# An antibody Fv against a Nocardia acyl carrier protein

How does an antibody hold a surface that is oily in one place and charged in the next? That was the problem posed by the acyl carrier protein of Nocardia tengchongensis. Its short helices and loops put hydrophobic side chains, which favor burial, beside carboxylates, which are costly to bury without a polar partner.

The target sequence was: MIVLRDGLRDELAKVLGCPAAEVDDTATFEDLGIDSVFGVMFIQSVNRRYGLKEPLDLTERCRDLDELDRYLATRIPEASR

The starting Fv was: VH: QVQLVQSGAEVRKPGASVTVSCKTSGYTFTDHPIVWVRQAPGQGLEWMGVIFPEDDYAYFAQKFKGRVTLTRDTSTSTVFMELSSLRSDDTAIYYCARINILNPFMPDARYIDFWGQGTLVTVSS VL: DIVMTQSPLSLPVTPGEAASISCRSSQSLLGVFGRNGLDWYLQKPGQSPQLLIYLASNRYTGVPHRFSGSGSGTEFTLKISRVEAEDVGVYYCMQRRRGYTFGQGTKVEIK

All the structures and binding outcomes here were predicted from models of the complex, and none was measured. Numbering runs sequentially along each chain. HC and LC mark the antibody's heavy and light chains, and unmarked residues belong to the target. Each round began from the current lead, at first the starting Fv.

## Round 1: HC D55->Y/Y59->W/I101->L

We began on the heavy chain. HC D55 hydrogen-bonded to Q44 and touched L56, HC Y59 lay against S36 and bonded to the V37 backbone, and HC I101 rested on M41.

The variant was predicted to lose much of its affinity. The model could not place it reliably, so there were no new contacts to inspect. Two larger rings may have crowded the site, but we kept the starting Fv without knowing the cause.

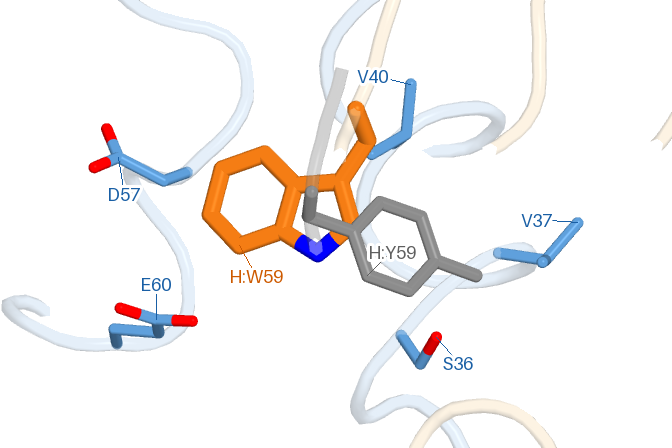
HC Y59->W near target S36, V37 and V40, with the old side chain gray, the new one orange and target residues blue. Throughout, dashed lines are the polar contacts of just the one model drawn; the text goes by what most predictions agree on, which may be fewer bonds.

## Round 2: HC D108->N/R110->Y, LC G31->V/R97->K

HC D108 and HC R110 both lay on F38, the arginine also reaching M41. LC G31 had no steady partner, and LC R97 touched G33.

Relative to the start, predicted affinity rose, and all four substitutions entered the current lead. HC N108 settled on L16, while HC Y110 covered V37 and F38 and hydrogen-bonded to D35. LC V31 met D31 and G33, LC K97 formed a salt bridge with D31, and LC V32 gained a backbone hydrogen bond to D31. HC Y59 lost its bond to V37. Taking charges off a hydrophobic patch while pairing an acid plausibly helped, though no single substitution could claim the gain.

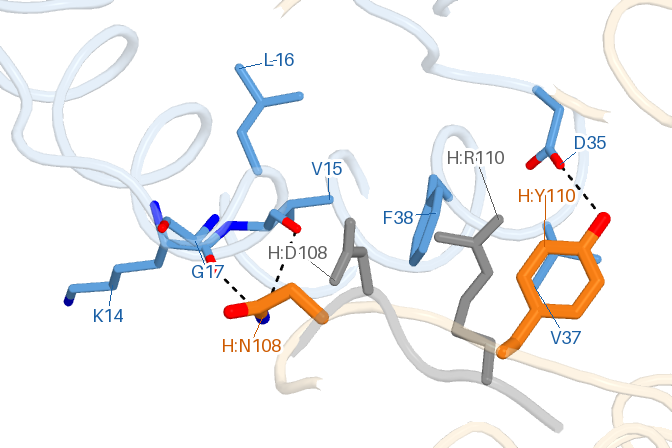
HC R110->Y and HC D108->N beside target L16, D35, V37 and F38.

## Round 3: HC Y59->F/Y110->D

Now consider HC Y59, resting on S36, and HC Y110, spanning D35, V37 and F38.

This pair tended to leave modelled binding alone and was not kept. HC F59 extended to V37 and V40. HC D110 still touched F38 but brought its negative charge near D35, which gained a salt bridge from LC R96. That bridge and the extra packing may have offset the repulsion.

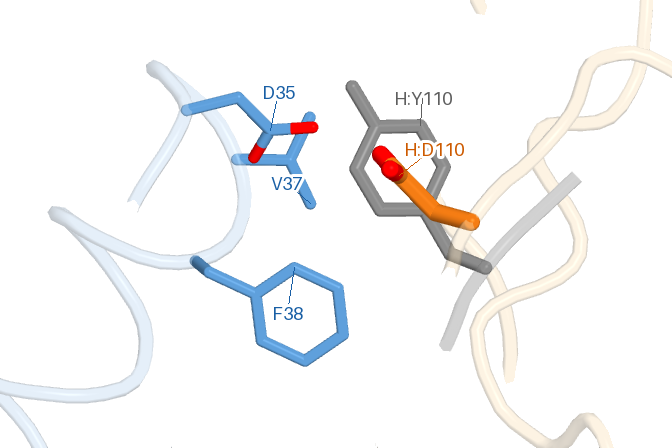
HC Y110->D with target D35, V37 and F38.

## Round 4: HC D55->S/A109->E, LC R96->N

HC D55 held Q44 and touched L56. HC A109 only grazed F38, as LC R96 did D35.

The variant was expected to lose affinity heavily, and the lead stood. HC S55 hardly reached its neighbors, the other two remained marginal, and contacts with M41 and C18 disappeared. Adding an acid and removing a base probably suited this acidic target poorly.

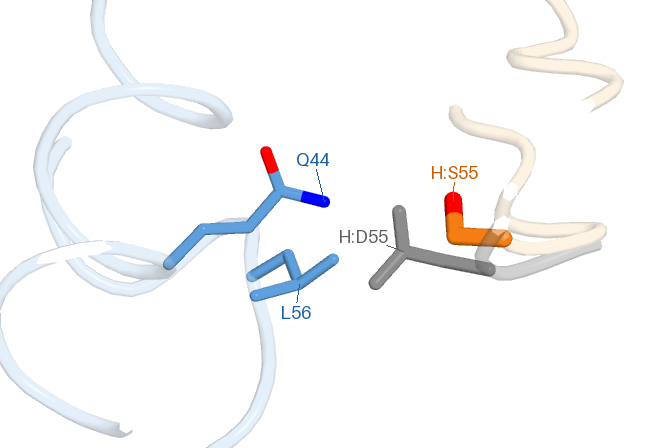
HC D55->S with target Q44 and L56.

## Round 5: HC F52->Y/Y57->H/N108->Y, LC V31->H

HC F52 covered V37 and V40, and HC Y57 covered V40 and L56. HC N108 sat on L16, and LC V31 on D31 and G33.

Against the current lead, computed affinity fell, and we moved on. The antibody shifted. HC Y52 and HC H57 found backbone hydrogen bonds but gave up V37 and V40, respectively. HC Y108 left L16 for G33 and D35, and LC H31 traded D31 for L32. The new polar contacts apparently did not repay the lost hydrophobic ones.

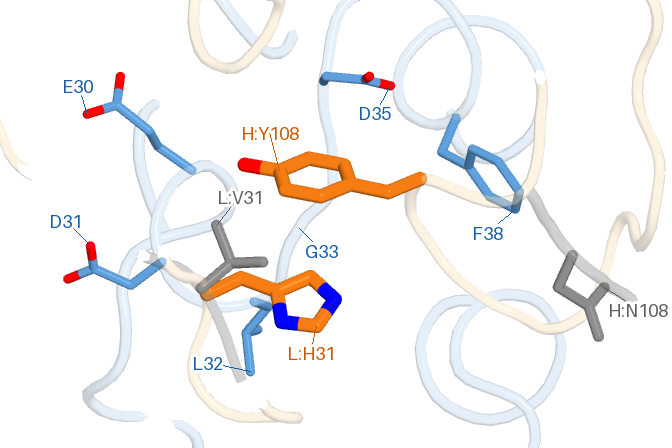
HC N108->Y and LC V31->H near target D31, L32, G33 and D35, with the old binder laid onto the new pose.

## Round 6: HC F52->S, LC R96->Q

Take HC F52 again, over V37 and V40, together with LC R96 at the fringe of D35.

These substitutions worsened predicted binding severely and were dropped. No dependable pose emerged. Serine cannot cover two valines as a phenyl ring does, although the lost positive charge may also have mattered.

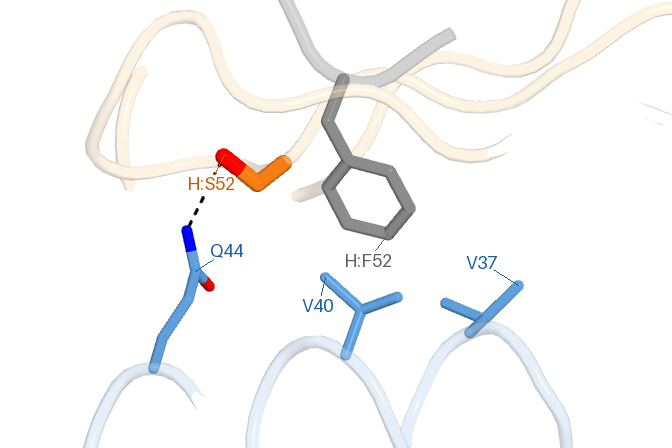
HC F52->S with target V37, V40 and Q44.

## Round 7: HC A109->S, LC V31->I/R35->L/R96->D

Only LC V31 was well engaged, against D31 and G33. HC A109, LC R35 and LC R96 skimmed F38, L16 and D35, respectively.

The variant was predicted to give up a great deal of affinity, leaving the lead unchanged. Its placement was again uncertain. Removing two arginines and adding an aspartate could have weakened the attraction to an acidic surface, even from the periphery.

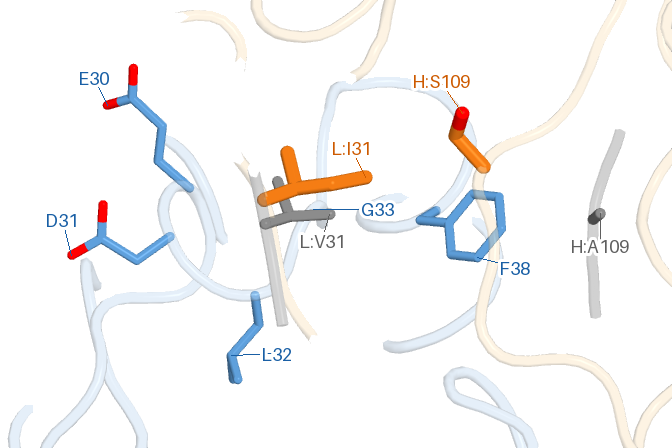
LC V31->I and HC A109->S with target D31, G33 and F38.

## Round 8: HC Y57->I/I99->R/Y110->W, LC F33->W

HC Y57 lay on V40 and L56, HC I99 on V37, HC Y110 across D35, V37 and F38, and LC F33 on C18.

Modelled affinity dropped below the lead's, so these were set aside. In a shifted pose, HC I57 kept its partners and HC R99 formed a salt bridge with D35, but both tryptophans made only glancing contact. Their bulk may have prevented close seating.

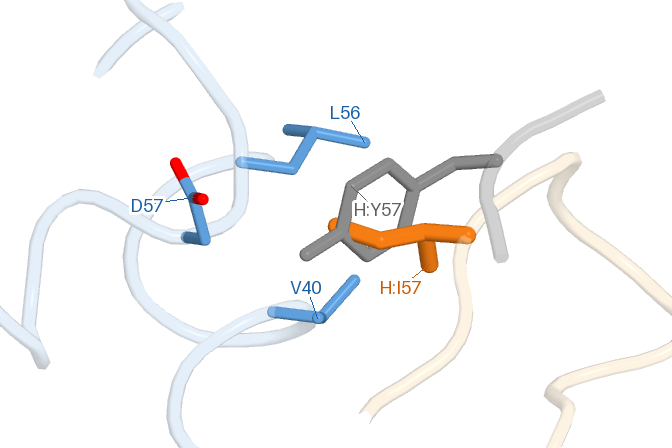
HC Y57->I with target V40, L56 and D57.

## Round 9: HC D55->N/Y59->F/A109->G/Y110->G

Consider HC D55 on Q44 and L56, HC Y59 on S36, HC A109 near F38, and HC Y110 with its bond to D35.

The set left predicted binding about where it was and was not adopted. HC N55 and both glycines made little contact, while HC F59 added V37 and HC I101 picked up F38. So the tyrosine at HC 110 was dispensable here, perhaps because its neighbors compensated.

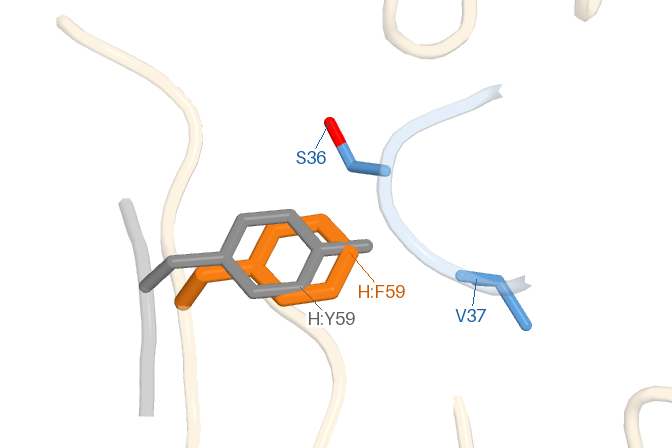
HC Y59->F with target S36 and V37.

## Round 10: HC Y110->R, LC V32->H

HC Y110 again started on D35, V37 and F38. LC V32 touched L32 and bonded to D31, backbone to backbone.

This variant was computed to lose affinity and went no further. LC H32 preserved both contacts. HC R110 kept F38 but bonded to the V15 backbone instead of D35, and HC N108 lost L16. Since glycine had been tolerated, disruption by the long arginine seemed likelier than simple loss of the ring.

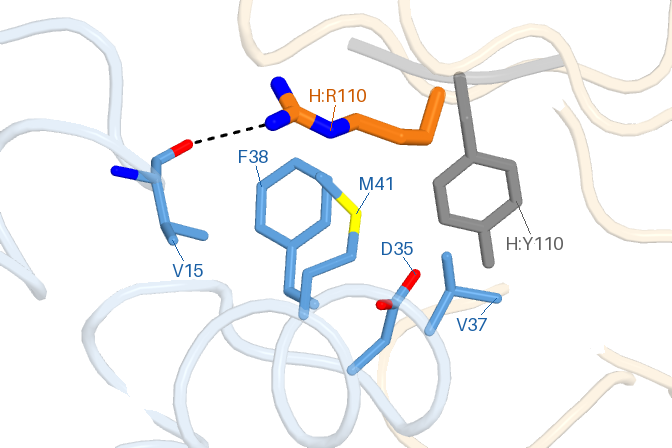
HC Y110->R with target V15, D35, V37 and F38.

## Round 11: HC D55->I/M106->P

HC D55 hydrogen-bonded to Q44 and touched L56, whereas HC M106 had no lasting contact.

Relative to the current lead, predicted affinity rose, and both substitutions were carried forward. HC I55 packed against Q44 without the hydrogen bond. HC P106 merely brushed G17, but HC N108 gained a backbone-to-backbone bond with L16. Proline may have steadied the loop, and shedding an acid may have helped too.

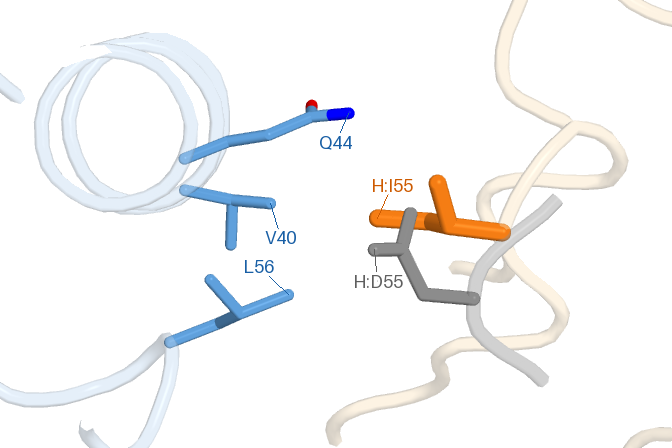
HC D55->I with target V40, Q44 and L56.

## Round 12: HC A109->S, LC V32->R

Next came HC A109, at the edge of F38, and LC V32, against D31 and L32.

The pair had little effect on modelled binding, and the lead stayed. HC S109 remained peripheral. LC R32 kept the old contacts and added a bond to the E22 backbone, perhaps too exposed to water to pay.

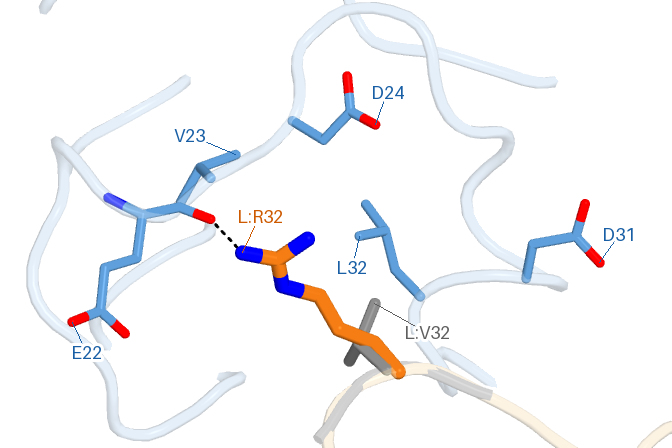
LC V32->R with target E22, D31 and L32.

## Round 13: HC F52->M/I55->M, LC V32->P/K97->S

HC F52 covered V37 and V40, and HC I55 touched Q44. LC V32 bonded to the D31 backbone, while LC K97 paired with its carboxylate.

The variant was predicted to lose affinity sharply and was discarded. HC M55 added V40 and L56, but HC M52 let go of V37. LC P32, lacking an amide hydrogen, lost the backbone bond, and LC S97 lost the salt bridge. The HC N108 backbone bond to L16 went too. Together these losses probably outweighed the added packing.

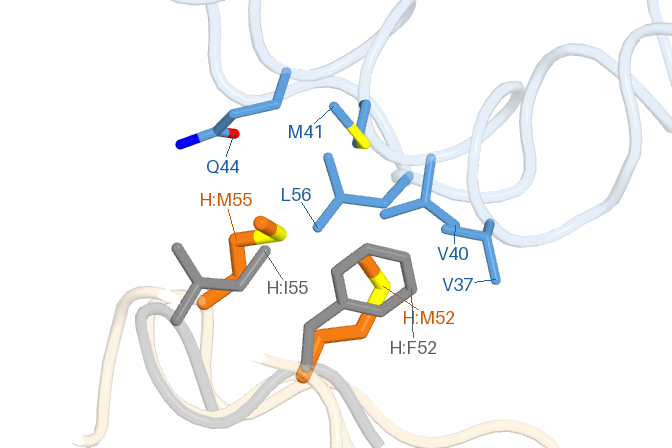
HC I55->M and HC F52->M with target V37, V40, Q44 and L56.

## Round 14: HC I55->L/Y57->L

HC I55 rested on Q44, and HC Y57 on V40 and L56.

Computed affinity fell far below the lead's, and neither was retained. Both leucines kept the same partners, so local contacts did not explain the drop. Farther away, HC N108 lost its backbone bond to L16, hinting that shape here affected how the whole Fv sat.

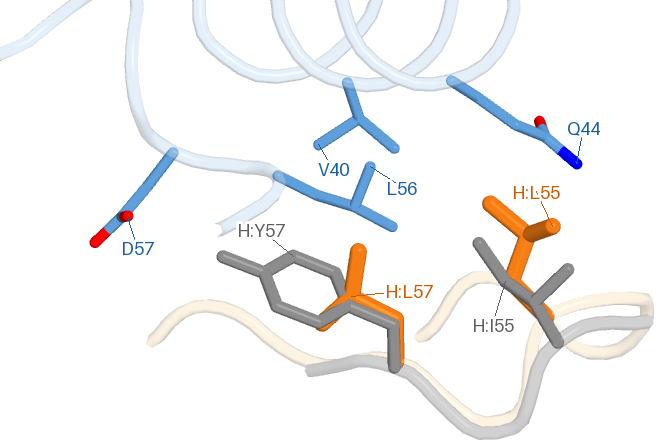
HC I55->L and HC Y57->L with target V40, Q44 and L56.

## Round 15: HC P107->M/A109->V, LC V32->A/R96->H

Consider three light touches, HC P107 at L16 and G17, HC A109 at F38 and LC R96 at D35, along with LC V32 on D31 and L32.

These substitutions tended to leave predicted binding unchanged, and the lead held. HC M107 packed against L16, LC A32 kept both contacts, and the others stayed marginal. Evidently LC 96 did not strictly require arginine.

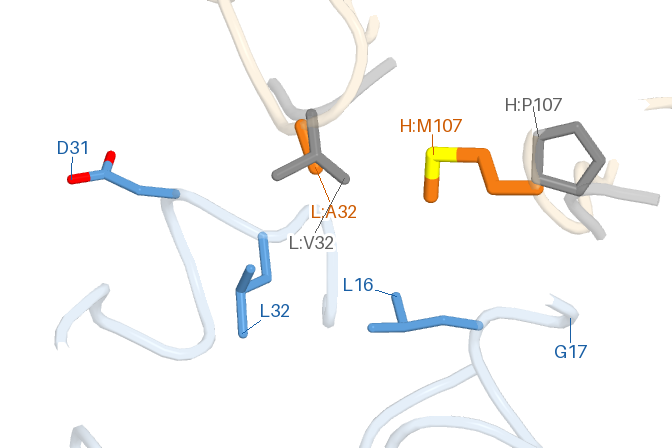
LC V32->A and HC P107->M with target L16, G17, D31 and L32.

## Round 16: HC E54->D/A109->L, LC V32->A

HC E54 grazed R48 and HC A109 grazed F38, while LC V32 held D31 and L32.

The variant was predicted to gain affinity and became the current lead. HC D54 skimmed Q44, HC L109 still scarcely met F38, and LC A32 kept its contacts. Elsewhere, HC I101 gained V37 and LC F33 gained L16. The benefit may therefore have been indirect, and alanine had brought no gain in the previous combination.

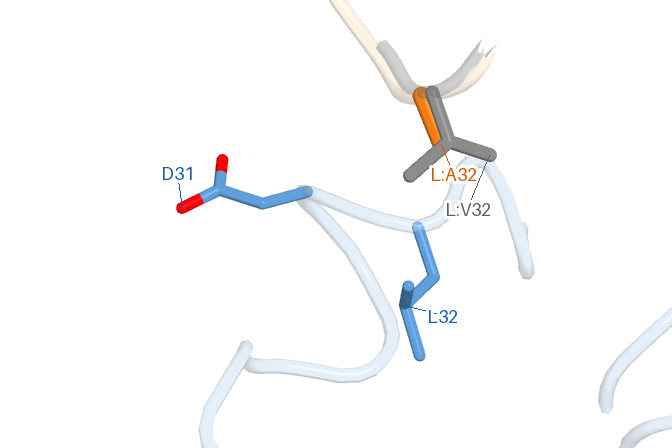
LC V32->A with target D31 and L32.

## Round 17: HC D54->Y, LC A32->M/K97->R

HC D54 lay just within reach of Q44, LC A32 held D31 and L32, and LC K97 touched E30 and paired with D31.

Against the current lead, expected affinity declined, and the set was rejected. HC Y54 found no steady partner, LC M32 kept the existing contacts, and LC R97 bridged both E30 and D31. However, HC I99 left V37, and HC N108 lost its bonds to the K14 and L16 backbones. The extra salt bridge apparently could not cover those losses.

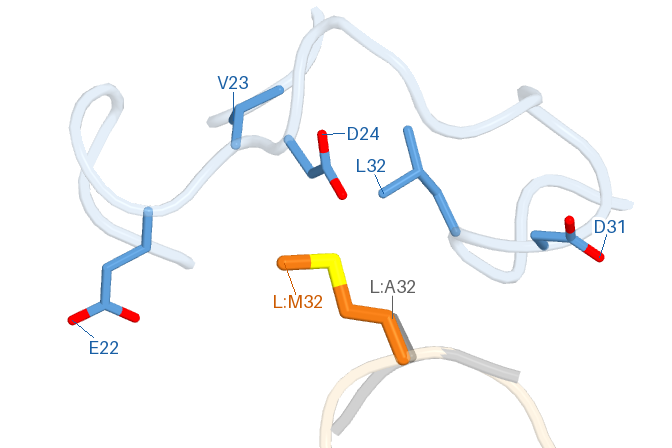
LC A32->M with target E22, D31 and L32.

## What this target wanted

The best design came from round 16, with a confidently modelled interface and predicted binding far better than at the start. It carried HC E54->D/D55->I/M106->P/D108->N/A109->L/R110->Y and LC G31->V/V32->A/R97->K.

Its sequence was: VH: QVQLVQSGAEVRKPGASVTVSCKTSGYTFTDHPIVWVRQAPGQGLEWMGVIFPDIDYAYFAQKFKGRVTLTRDTSTSTVFMELSSLRSDDTAIYYCARINILNPFPPNLYYIDFWGQGTLVTVSS VL: DIVMTQSPLSLPVTPGEAASISCRSSQSLLVAFGRNGLDWYLQKPGQSPQLLIYLASNRYTGVPHRFSGSGSGTEFTLKISRVEAEDVGVYYCMQRKRGYTFGQGTKVEIK

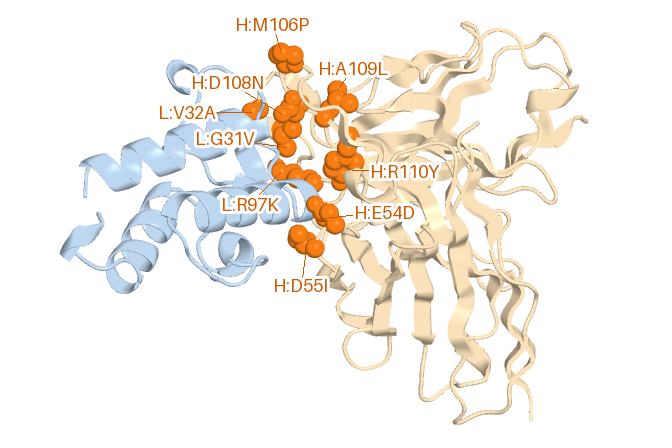
The final complex, with the target pale blue, the binder pale orange and side chains that differ from the start as orange spheres.

Because substitutions always came in groups, the lessons remained inferences. The predictions favored hydrophobic cover for V37, V40, M41 and L56, supplied by aromatic HC F52 and HC Y57 and branched HC I99 and HC I101. Every set that replaced either ring fared worse. They also favored isoleucine at HC 55 against Q44, and a small, neutral HC N108 bonding to the backbone from K14 to L16, with HC P106 nearby. Tyrosine at HC 110 suited D35 and F38, though smaller residues were tolerated alongside HC F59.

On the light chain, the predictions favored LC K97 and LC R98 opposite D31 and E30, LC V31 against G33, LC F33 on L16 and C18, and a residue at LC 32 able to keep the backbone bond to D31. They argued against proline there, against bulky tryptophan or arginine at HC 110, and against making the Fv markedly more negative. An added contact counted for little when the established ones slipped.